User: The target is the sulfur carrier protein ThiS from Thiomicrorhabdus: MNIIVNQQTLSFEHKVNMPKVIEEGKFIPPYAVLLNDEFLPKSQYQDTWLKENDKVEIVGAIQGG

The starting binder is an antibody Fv: VH: EVQLVQSGAEVKKPGSSVKVSCKASGGSFSKYVISWVRQAPGQGLEWMGGIIPLVGITNYAQKFQGRVTITADESTSTAYMELSSLRSEDTAVYYCARTANYEDAIDIWGQGTLVTVSS VL: NFMLTQPHSVSESPGKTVTISCTRSSGSIGSGNIYWYQQRPGSAPTTVIYRNTERASGVPDRFSGSIDSSSNSASLTISGLKTEDEADYYCQSVDVDLRSIVFGGGTKLTVL

Structure prediction before any mutation:
């Protein structure tokens, strides 16, 4: 499954939710999340499952190494 | 074409506060980081802090913590920077700047606002 | 918590090449991207180099950026100098630990 995160493609072998995408990208808070150009509140991350070619934007984050 | 348009020059007395506005026109505002950078006469650029307008989350440089407040009004696409307890060394040009979402680069600079603090 | 050190001033004649250095005080220069800004007198800065080496739109190809890990520095190189290149130049990176933007001290370029 391929997810577009900040204009880069991340590939996952399994179904993933938003926390897993954030963890894999090593994004450091604070940030905001847009899923397919719509604001996603933090309370909805756990229950938000990604689909093929979903566009995720992590706004304002610093990305760790 | 996106532009950042700042409020006009101000003259302030020591101990007072100043609030500078920064309006985005011609483009999106809320999903970017808006930063404030100042430059004292003959000196370099100094980052003061920034805001994510979409969620109102701020981050301030340690030097300015407690004196600076950065806010945003998404409905008017305007960010604000307020600096309190002004001193003569706060005389500077203050810039707002839009930071690219995932690049940590400033892609648009405002025209600058001169703030003069004199007794 | 690191600093970016630039020479205070550089000068060179029209048509020649100048290089402005940006040295990181601690940690690797390669651990983050380096950005370069040009500021003419009385004007706001403008971005000339993104992500170490990429020219901003409308920036002439005589401007180039590079990284040298052995000296722990980044460089802005301007070839074929023109009098309009006379400006202040700043490098910039991000301090991840302090969550802050770090500017170099700035370099005044004089074209004689």
């Amino acid at each position: 499954m391929n997810i577009i995160v900040n204009q880069q493609t991340l590939s996952f072998e399994h179904k993933v939710n938003m926390p897993k995408v954030i963890e894999e990208g090593k994004f450091i808070p604070p940030y905001a999340v847009l899923l397919n150009d719509e604001f996603l509140p933090k309370s909805q991350y756990q229950d938000t499952w990604l689909k093929e070619n979903d566009k995720v934007e992590i706004v304002g984050a610093i990305q760790g190494g | 074409e996106v532009q950042l348009v700042q409020s006009g020059a101000e003259v302030k007395k020591p101990g007072s506060s100043v609030k500078v506005s920064c309006k985005a026109s011609g483009g999106s505002f809320s999903k970017y980081v808006i930063s404030w950078v100042r430059q004292a006469p003959g000196q370099g650029l100094e980052w003061m802090g920034g805001i994510i307008p979409l969620v109102g989350i701020t981050n301030y440089a340690q030097k300015f913590q407690g004196r600076v407040t950065i806010t945003a009004d998404e409905s008017t696409s305007t960010a604000y920077m307020e600096l309190s307890s002004l001193r003569s060394e706060d005389t500077a040009v203050y810039y707002c700047a839009r930071t690219a979402n995932y690049e940590d680069a400033i892609d648009i600079w405002g025209q600058g606002t001169l703030v003069t603090v004199s007794s | 918590n690191f600093m970016l050190t630039q020479p205070h001033s550089v000068s060179e004649s029209p048509g020649k090449t100048v290089t402005i250095s940006c040295t990181r005080s601690s940690g690797s220069i390669g651990s983050g991207n380096i950005y370069w800004y040009q500021q003419r007198p009385g004007s706001a800065p403008t971005t000339v180099i993104y992500r170490n080496t990429e020219r901003a739109s409308g920036v002439p190809d005589r401007f180039s950026g590079s990284i040298d890990s052995s000296s722990n520095s980044a460089s802005l190189t301007i070839s074929g100098l023109k009098t309009e290149d006379e400006a202040d130049y700043y490098c910039q990176s991000v301090d991840v630990d302090l969550r802050s933007i770090v500017f170099g001290g700035g370099t005044k370029l004089t074209v004689l």

Where does it sit on the target?

Model: It covers a strand surface including A32, L34, E57 and G60, plus neighboring loops. Target residues carry no prefix, while H: and L: mark the binder's heavy and light chains, each numbered sequentially. Every structure and every effect on binding here comes from computation rather than experiment.

In CDR-H1, H:K31 lies against L34 and forms a salt bridge with E57. In CDR-H2, H:L54 and H:V55 meet F39. CDR-H3 makes hydrogen bonds from H:N101 to E57 and from H:Y102 to Q7, and CDR-L3 gathers L:V94, L:V96 and L:R99 around I62. This is the first working design, and each variant is compared with the working design of the moment.

User: What does H:Y32H + L:R99E do?

Model: The predicted effect is neutral, so neither edit is kept. H:Y32 only grazes V59, and histidine finds no lasting contact. L:R99 touches P30 and I62 and hydrogen-bonds to the P29 backbone, whereas glutamate retains only P30. The bond from H:N101 to E57 also goes. The contacts do not explain why these losses cost so little.

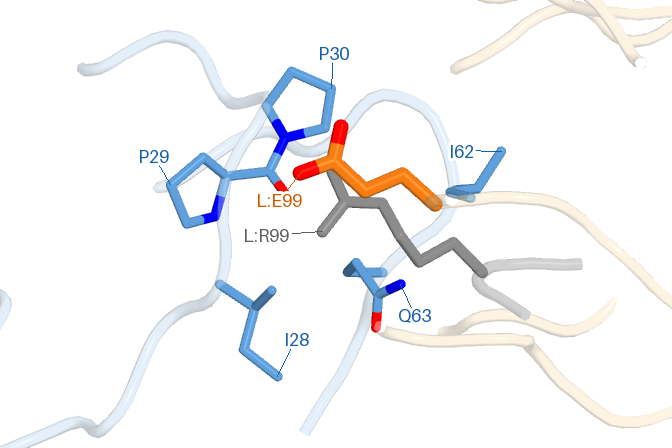
L:R99E near target P29, P30 and I62, with the old side chain gray, the new one orange and target residues blue. Only one of the repeated predictions is pictured each time, with dashes for its possible hydrogen bonds; the text goes by what most predictions agree on, which may be fewer bonds.

User: And L:R99W?

Model: This too is computed to be neutral and is set aside. In a shifted pose, tryptophan spreads over P29, P30, G60, A61 and I62, while arginine's backbone hydrogen bond and the H:N101 bond disappear. Broader packing may offset the lost polar contacts.

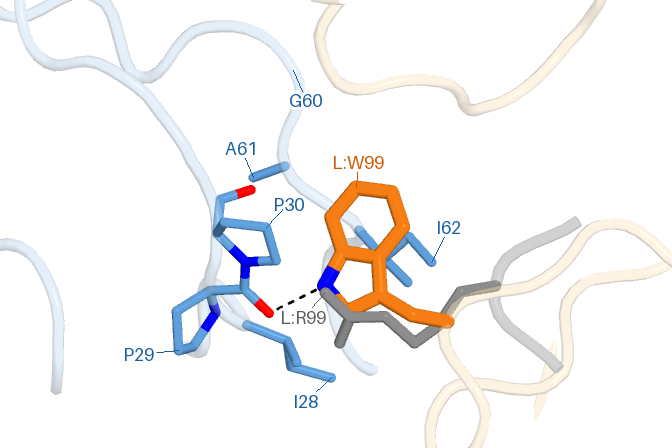
L:R99W with target P29, P30, G60, A61 and I62.

User: How does H:K31V fare?

Model: Its predicted effect is negative, so lysine stays. Lysine offers L34 a hydrocarbon stem and E57 a positive tip. Valine cannot be placed reliably, but a short, uncharged side chain cannot make that salt bridge, which is a likely reason for the decline.

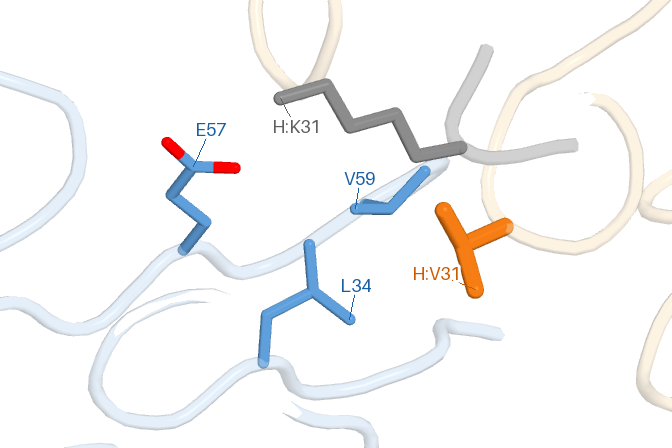
H:K31V with target L34, E57 and V59.

User: What about L:V96F?

Model: The prediction is essentially unchanged, and valine remains. Phenylalanine rests on I62 as valine does. The pose moves, bringing H:V33 onto G60 and breaking the H:N101 bond to E57. The larger ring itself finds no new partner.

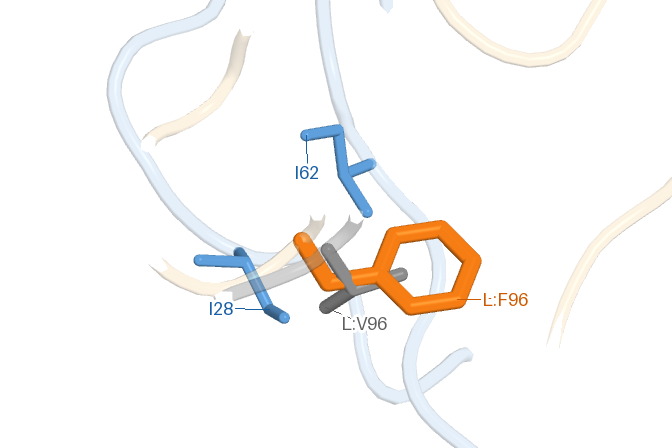
L:V96F with target I28 and I62.

User: What happens with H:V55K?

Model: It is computed to be unfavorable and is dropped. Valine sits on the nonpolar side chains of A32 and F39. The variant's geometry is uncertain, but a long, charged lysine plausibly suits that hydrophobic patch poorly.

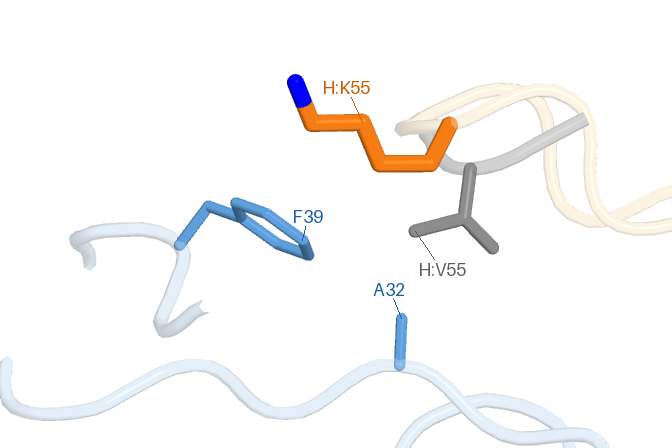
H:V55K with target A32 and F39.

User: And H:K31G + H:V55Y?

Model: The pair has a negative predicted effect, leaving the working design as it is. No dependable arrangement emerges for either residue. Glycine removes the side chain that reaches L34 and E57, and tyrosine may be too bulky for valine's place on A32 and F39. Either edit, or both, could be responsible.

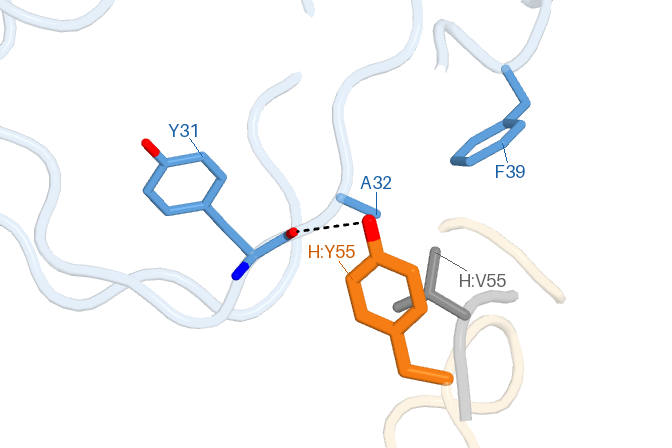
H:V55Y with target Y31, A32 and F39.

User: What comes of H:Y102L?

Model: The computed effect is neutral, so it is not adopted. Tyrosine lies against N6 and Q7 and hydrogen-bonds to Q7. Leucine holds no persistent contact, and the shifted pose also lacks the H:N101 bond. This suggests that the tyrosine's contacts contribute little in this design.

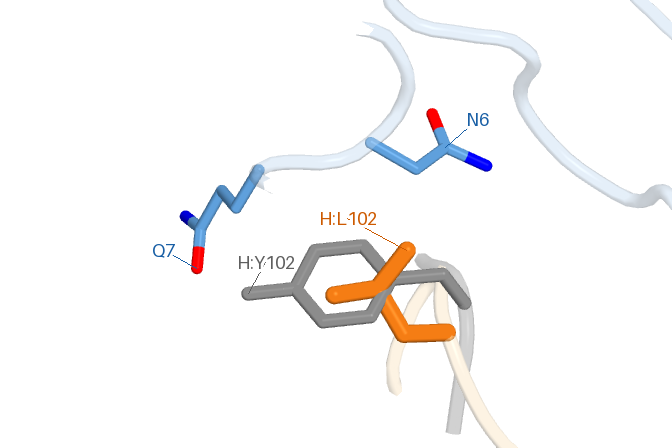
H:Y102L with target N6 and Q7.

User: How about L:V96S?

Model: It comes out level with the working design, which keeps valine. Serine is smaller and more polar, and its position is too uncertain to say whether the I62 contact survives. With phenylalanine also neutral, this position appears tolerant.

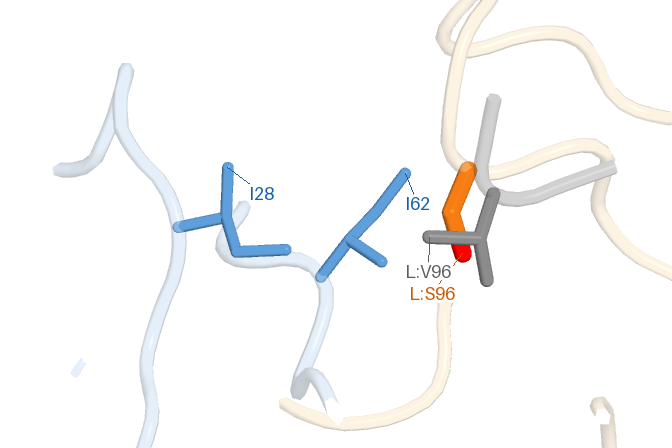
L:V96S with target I28 and I62.

User: What does H:N101S + H:Y102F give?

Model: No appreciable change is predicted, and neither edit carries forward. Serine shortens the side chain that bonds to E57, and phenylalanine removes the hydroxyl from the ring beside N6 and Q7. Neither is placed with confidence, but the result fits the idea that the original hydrogen bonds are dispensable.

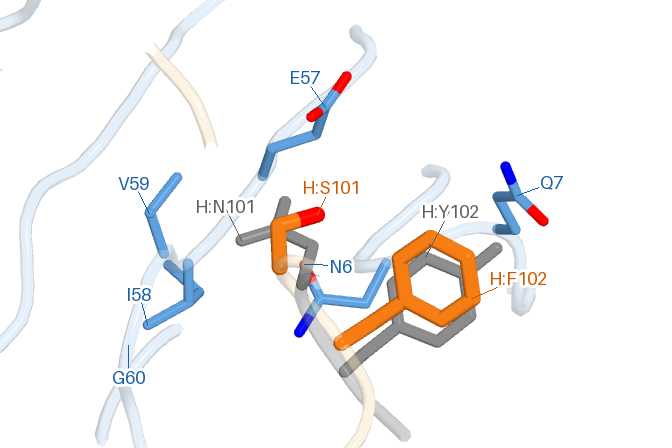
H:N101S + H:Y102F with target N6, Q7 and E57 through G60.

User: And H:I52Q + L:R99S?

Model: This variant is computed to be neutral and is not kept. Glutamine retains isoleucine's contact with G60 and adds V59. Serine gives up arginine's hydrogen bond and packing, merely brushing I28, P29 and I62. As the binder shifts, H:V33 meets A61, H:I57 meets Y31 and H:D104 meets I62, while H:N101 releases E57. The gains and losses may cancel.

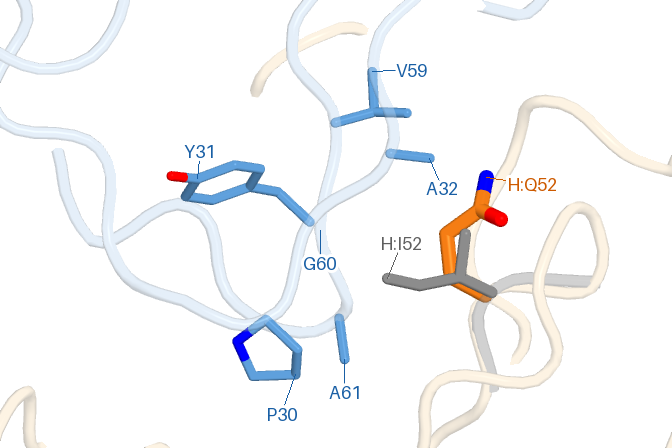
H:I52Q with target P30, Y31, V59, G60 and A61.

User: What about H:Y102N?

Model: The predicted effect is again neutral, so tyrosine stays. In an altered pose, asparagine touches N6 and hydrogen-bonds to its backbone, but lacks tyrosine's contacts with Q7. As with leucine, an aromatic ring seems unnecessary here.

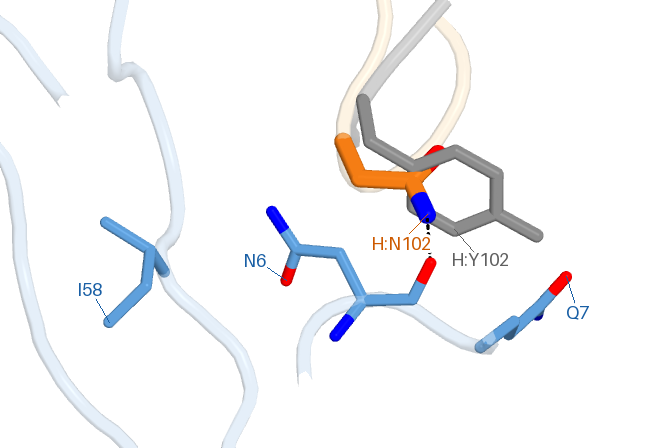
H:Y102N with target N6, Q7 and I58.

User: How does H:E103D + L:V96I fare?

Model: The predicted effect is positive, and this becomes the working design. Neither H:E103 nor its aspartate replacement holds a stable target contact. Where L:V96 touches I62, isoleucine reaches G64, and in the shifted pose H:D104 gains a hydrogen bond to the Q63 backbone. Closer engagement of the target's C-terminal tail may explain the gain, but neither edit is tested alone, so the credit belongs to the pair.

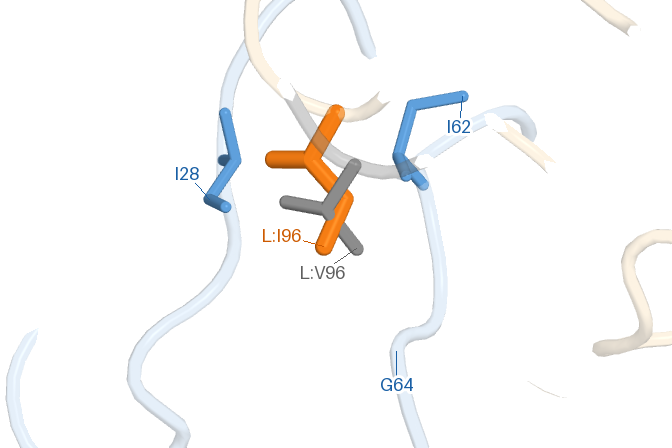
L:V96I with target I28, I62 and G64.

User: What does L:G32N do?

Model: It is computed to be favorable and joins the working design. Glycine in CDR-L1 only skims G64 and G65, whereas asparagine supplies a side chain that rests on G64. Elsewhere, H:D104 adds a hydrogen bond to the I62 backbone, H:K31 packs against E57 and H:V33 meets A61, although H:I52 leaves G60. The tail's glycines leave its backbone exposed, and the added side chain may help hold it in place.

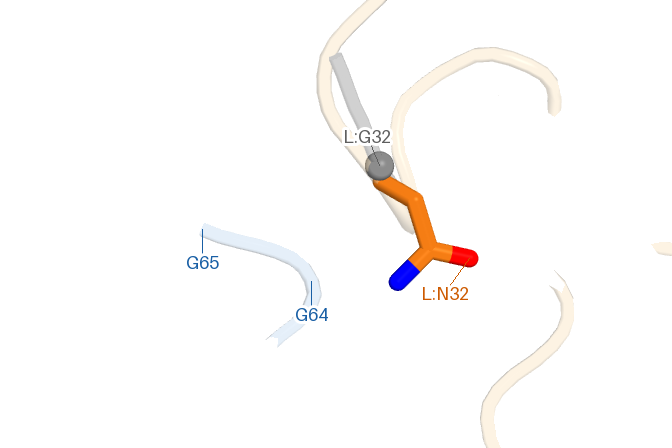
L:G32N with target G64 and G65.

User: And L:R99I?

Model: Here the predicted effect is negative, so arginine is retained. In the working design it now hydrogen-bonds to the backbones of P29, A61 and I62. Isoleucine keeps the packing on I62, but its side chain cannot donate hydrogen bonds. H:I52, H:A100 and H:N101 gain contacts with G60, while H:V33 and H:I52 lose A61 and H:K31 loses its packing on E57. The earlier neutral replacements of L:R99 belong to the starting design, where its only bonding partner is P29, so arginine may matter more once it also holds the tail.

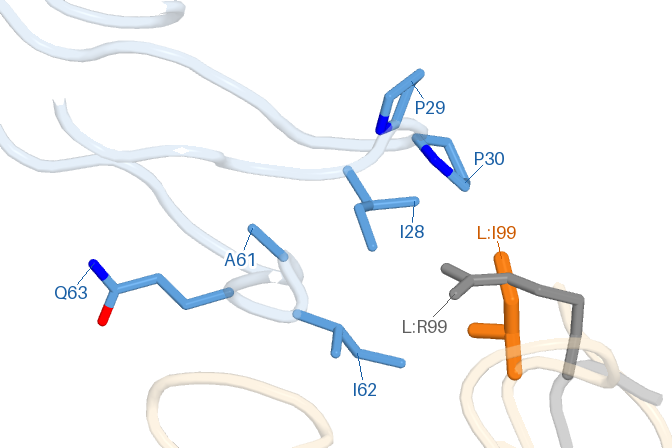
L:R99I with target P29, P30, A61 and I62.

User: What happens with H:I57D?

Model: The edit is computed to be favorable and is carried forward. Aspartate touches P30 just as isoleucine does, while H:I52 gains Y31 and L:R99 gains I28. A smaller, polar residue may let its neighbors settle closer, but no salt bridge appears, and its own contact does not explain the gain.

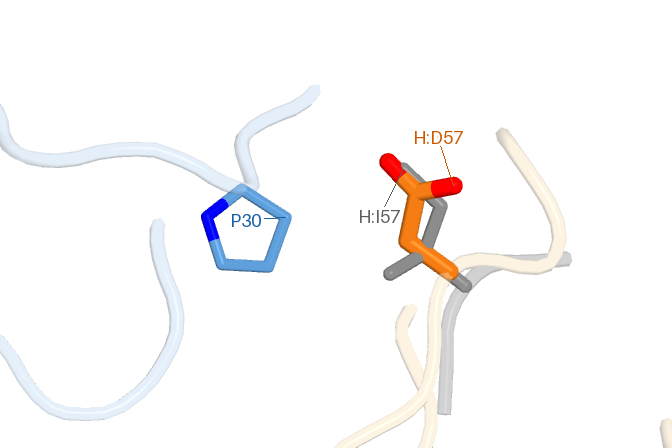
H:I57D with target P30.

User: Which design is best overall?

Model: The one carrying H:I57D + H:E103D + L:G32N + L:V96I. Its predicted advantage over the start is large, though the modelled interface is only moderately certain.

Its sequence is: VH: EVQLVQSGAEVKKPGSSVKVSCKASGGSFSKYVISWVRQAPGQGLEWMGGIIPLVGDTNYAQKFQGRVTITADESTSTAYMELSSLRSEDTAVYYCARTANYDDAIDIWGQGTLVTVSS VL: NFMLTQPHSVSESPGKTVTISCTRSSGSIGSNNIYWYQQRPGSAPTTVIYRNTERASGVPDRFSGSIDSSSNSASLTISGLKTEDEADYYCQSVDIDLRSIVFGGGTKLTVL

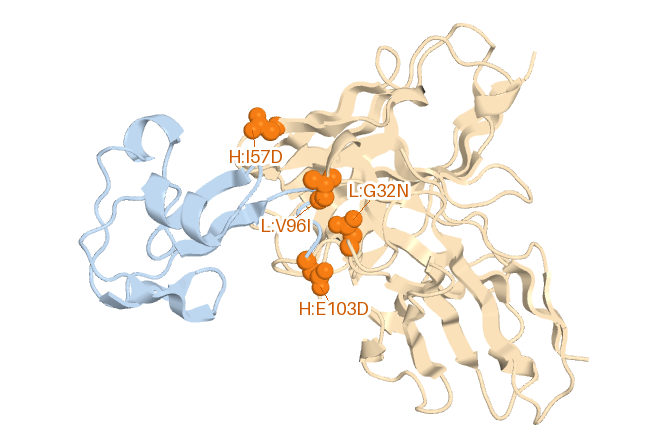
The final complex, with the target pale blue, the binder pale orange and side chains that differ from the start as orange spheres.

User: What does this target want from a binder?

Model: On the strand surface, the predictions favor a long, positive side chain at H:K31, reaching across L34 to E57 despite the like charge of K55 nearby. They also favor a compact hydrophobic residue at H:V55 against A32 and F39, beside the untested H:L54.

Along the tail, they favor nonpolar packing combined with backbone hydrogen bonds. L:V94, L:I96 and L:I101 surround I62, L:N32 covers G64, H:D104 bonds to the backbone from I62 to G64, and L:R99 links P29 with A61 and I62. Beside P30, H:D57 is preferred to isoleucine, while H:D103 and L:I96 are supported only as a pair. H:N101 and H:Y102 appear tolerant, at least in the starting design.

The predictions argue against trading H:K31 for a short, uncharged residue, putting lysine on the hydrophobic patch under H:V55, or replacing L:R99 with isoleucine once it engages the tail's backbone.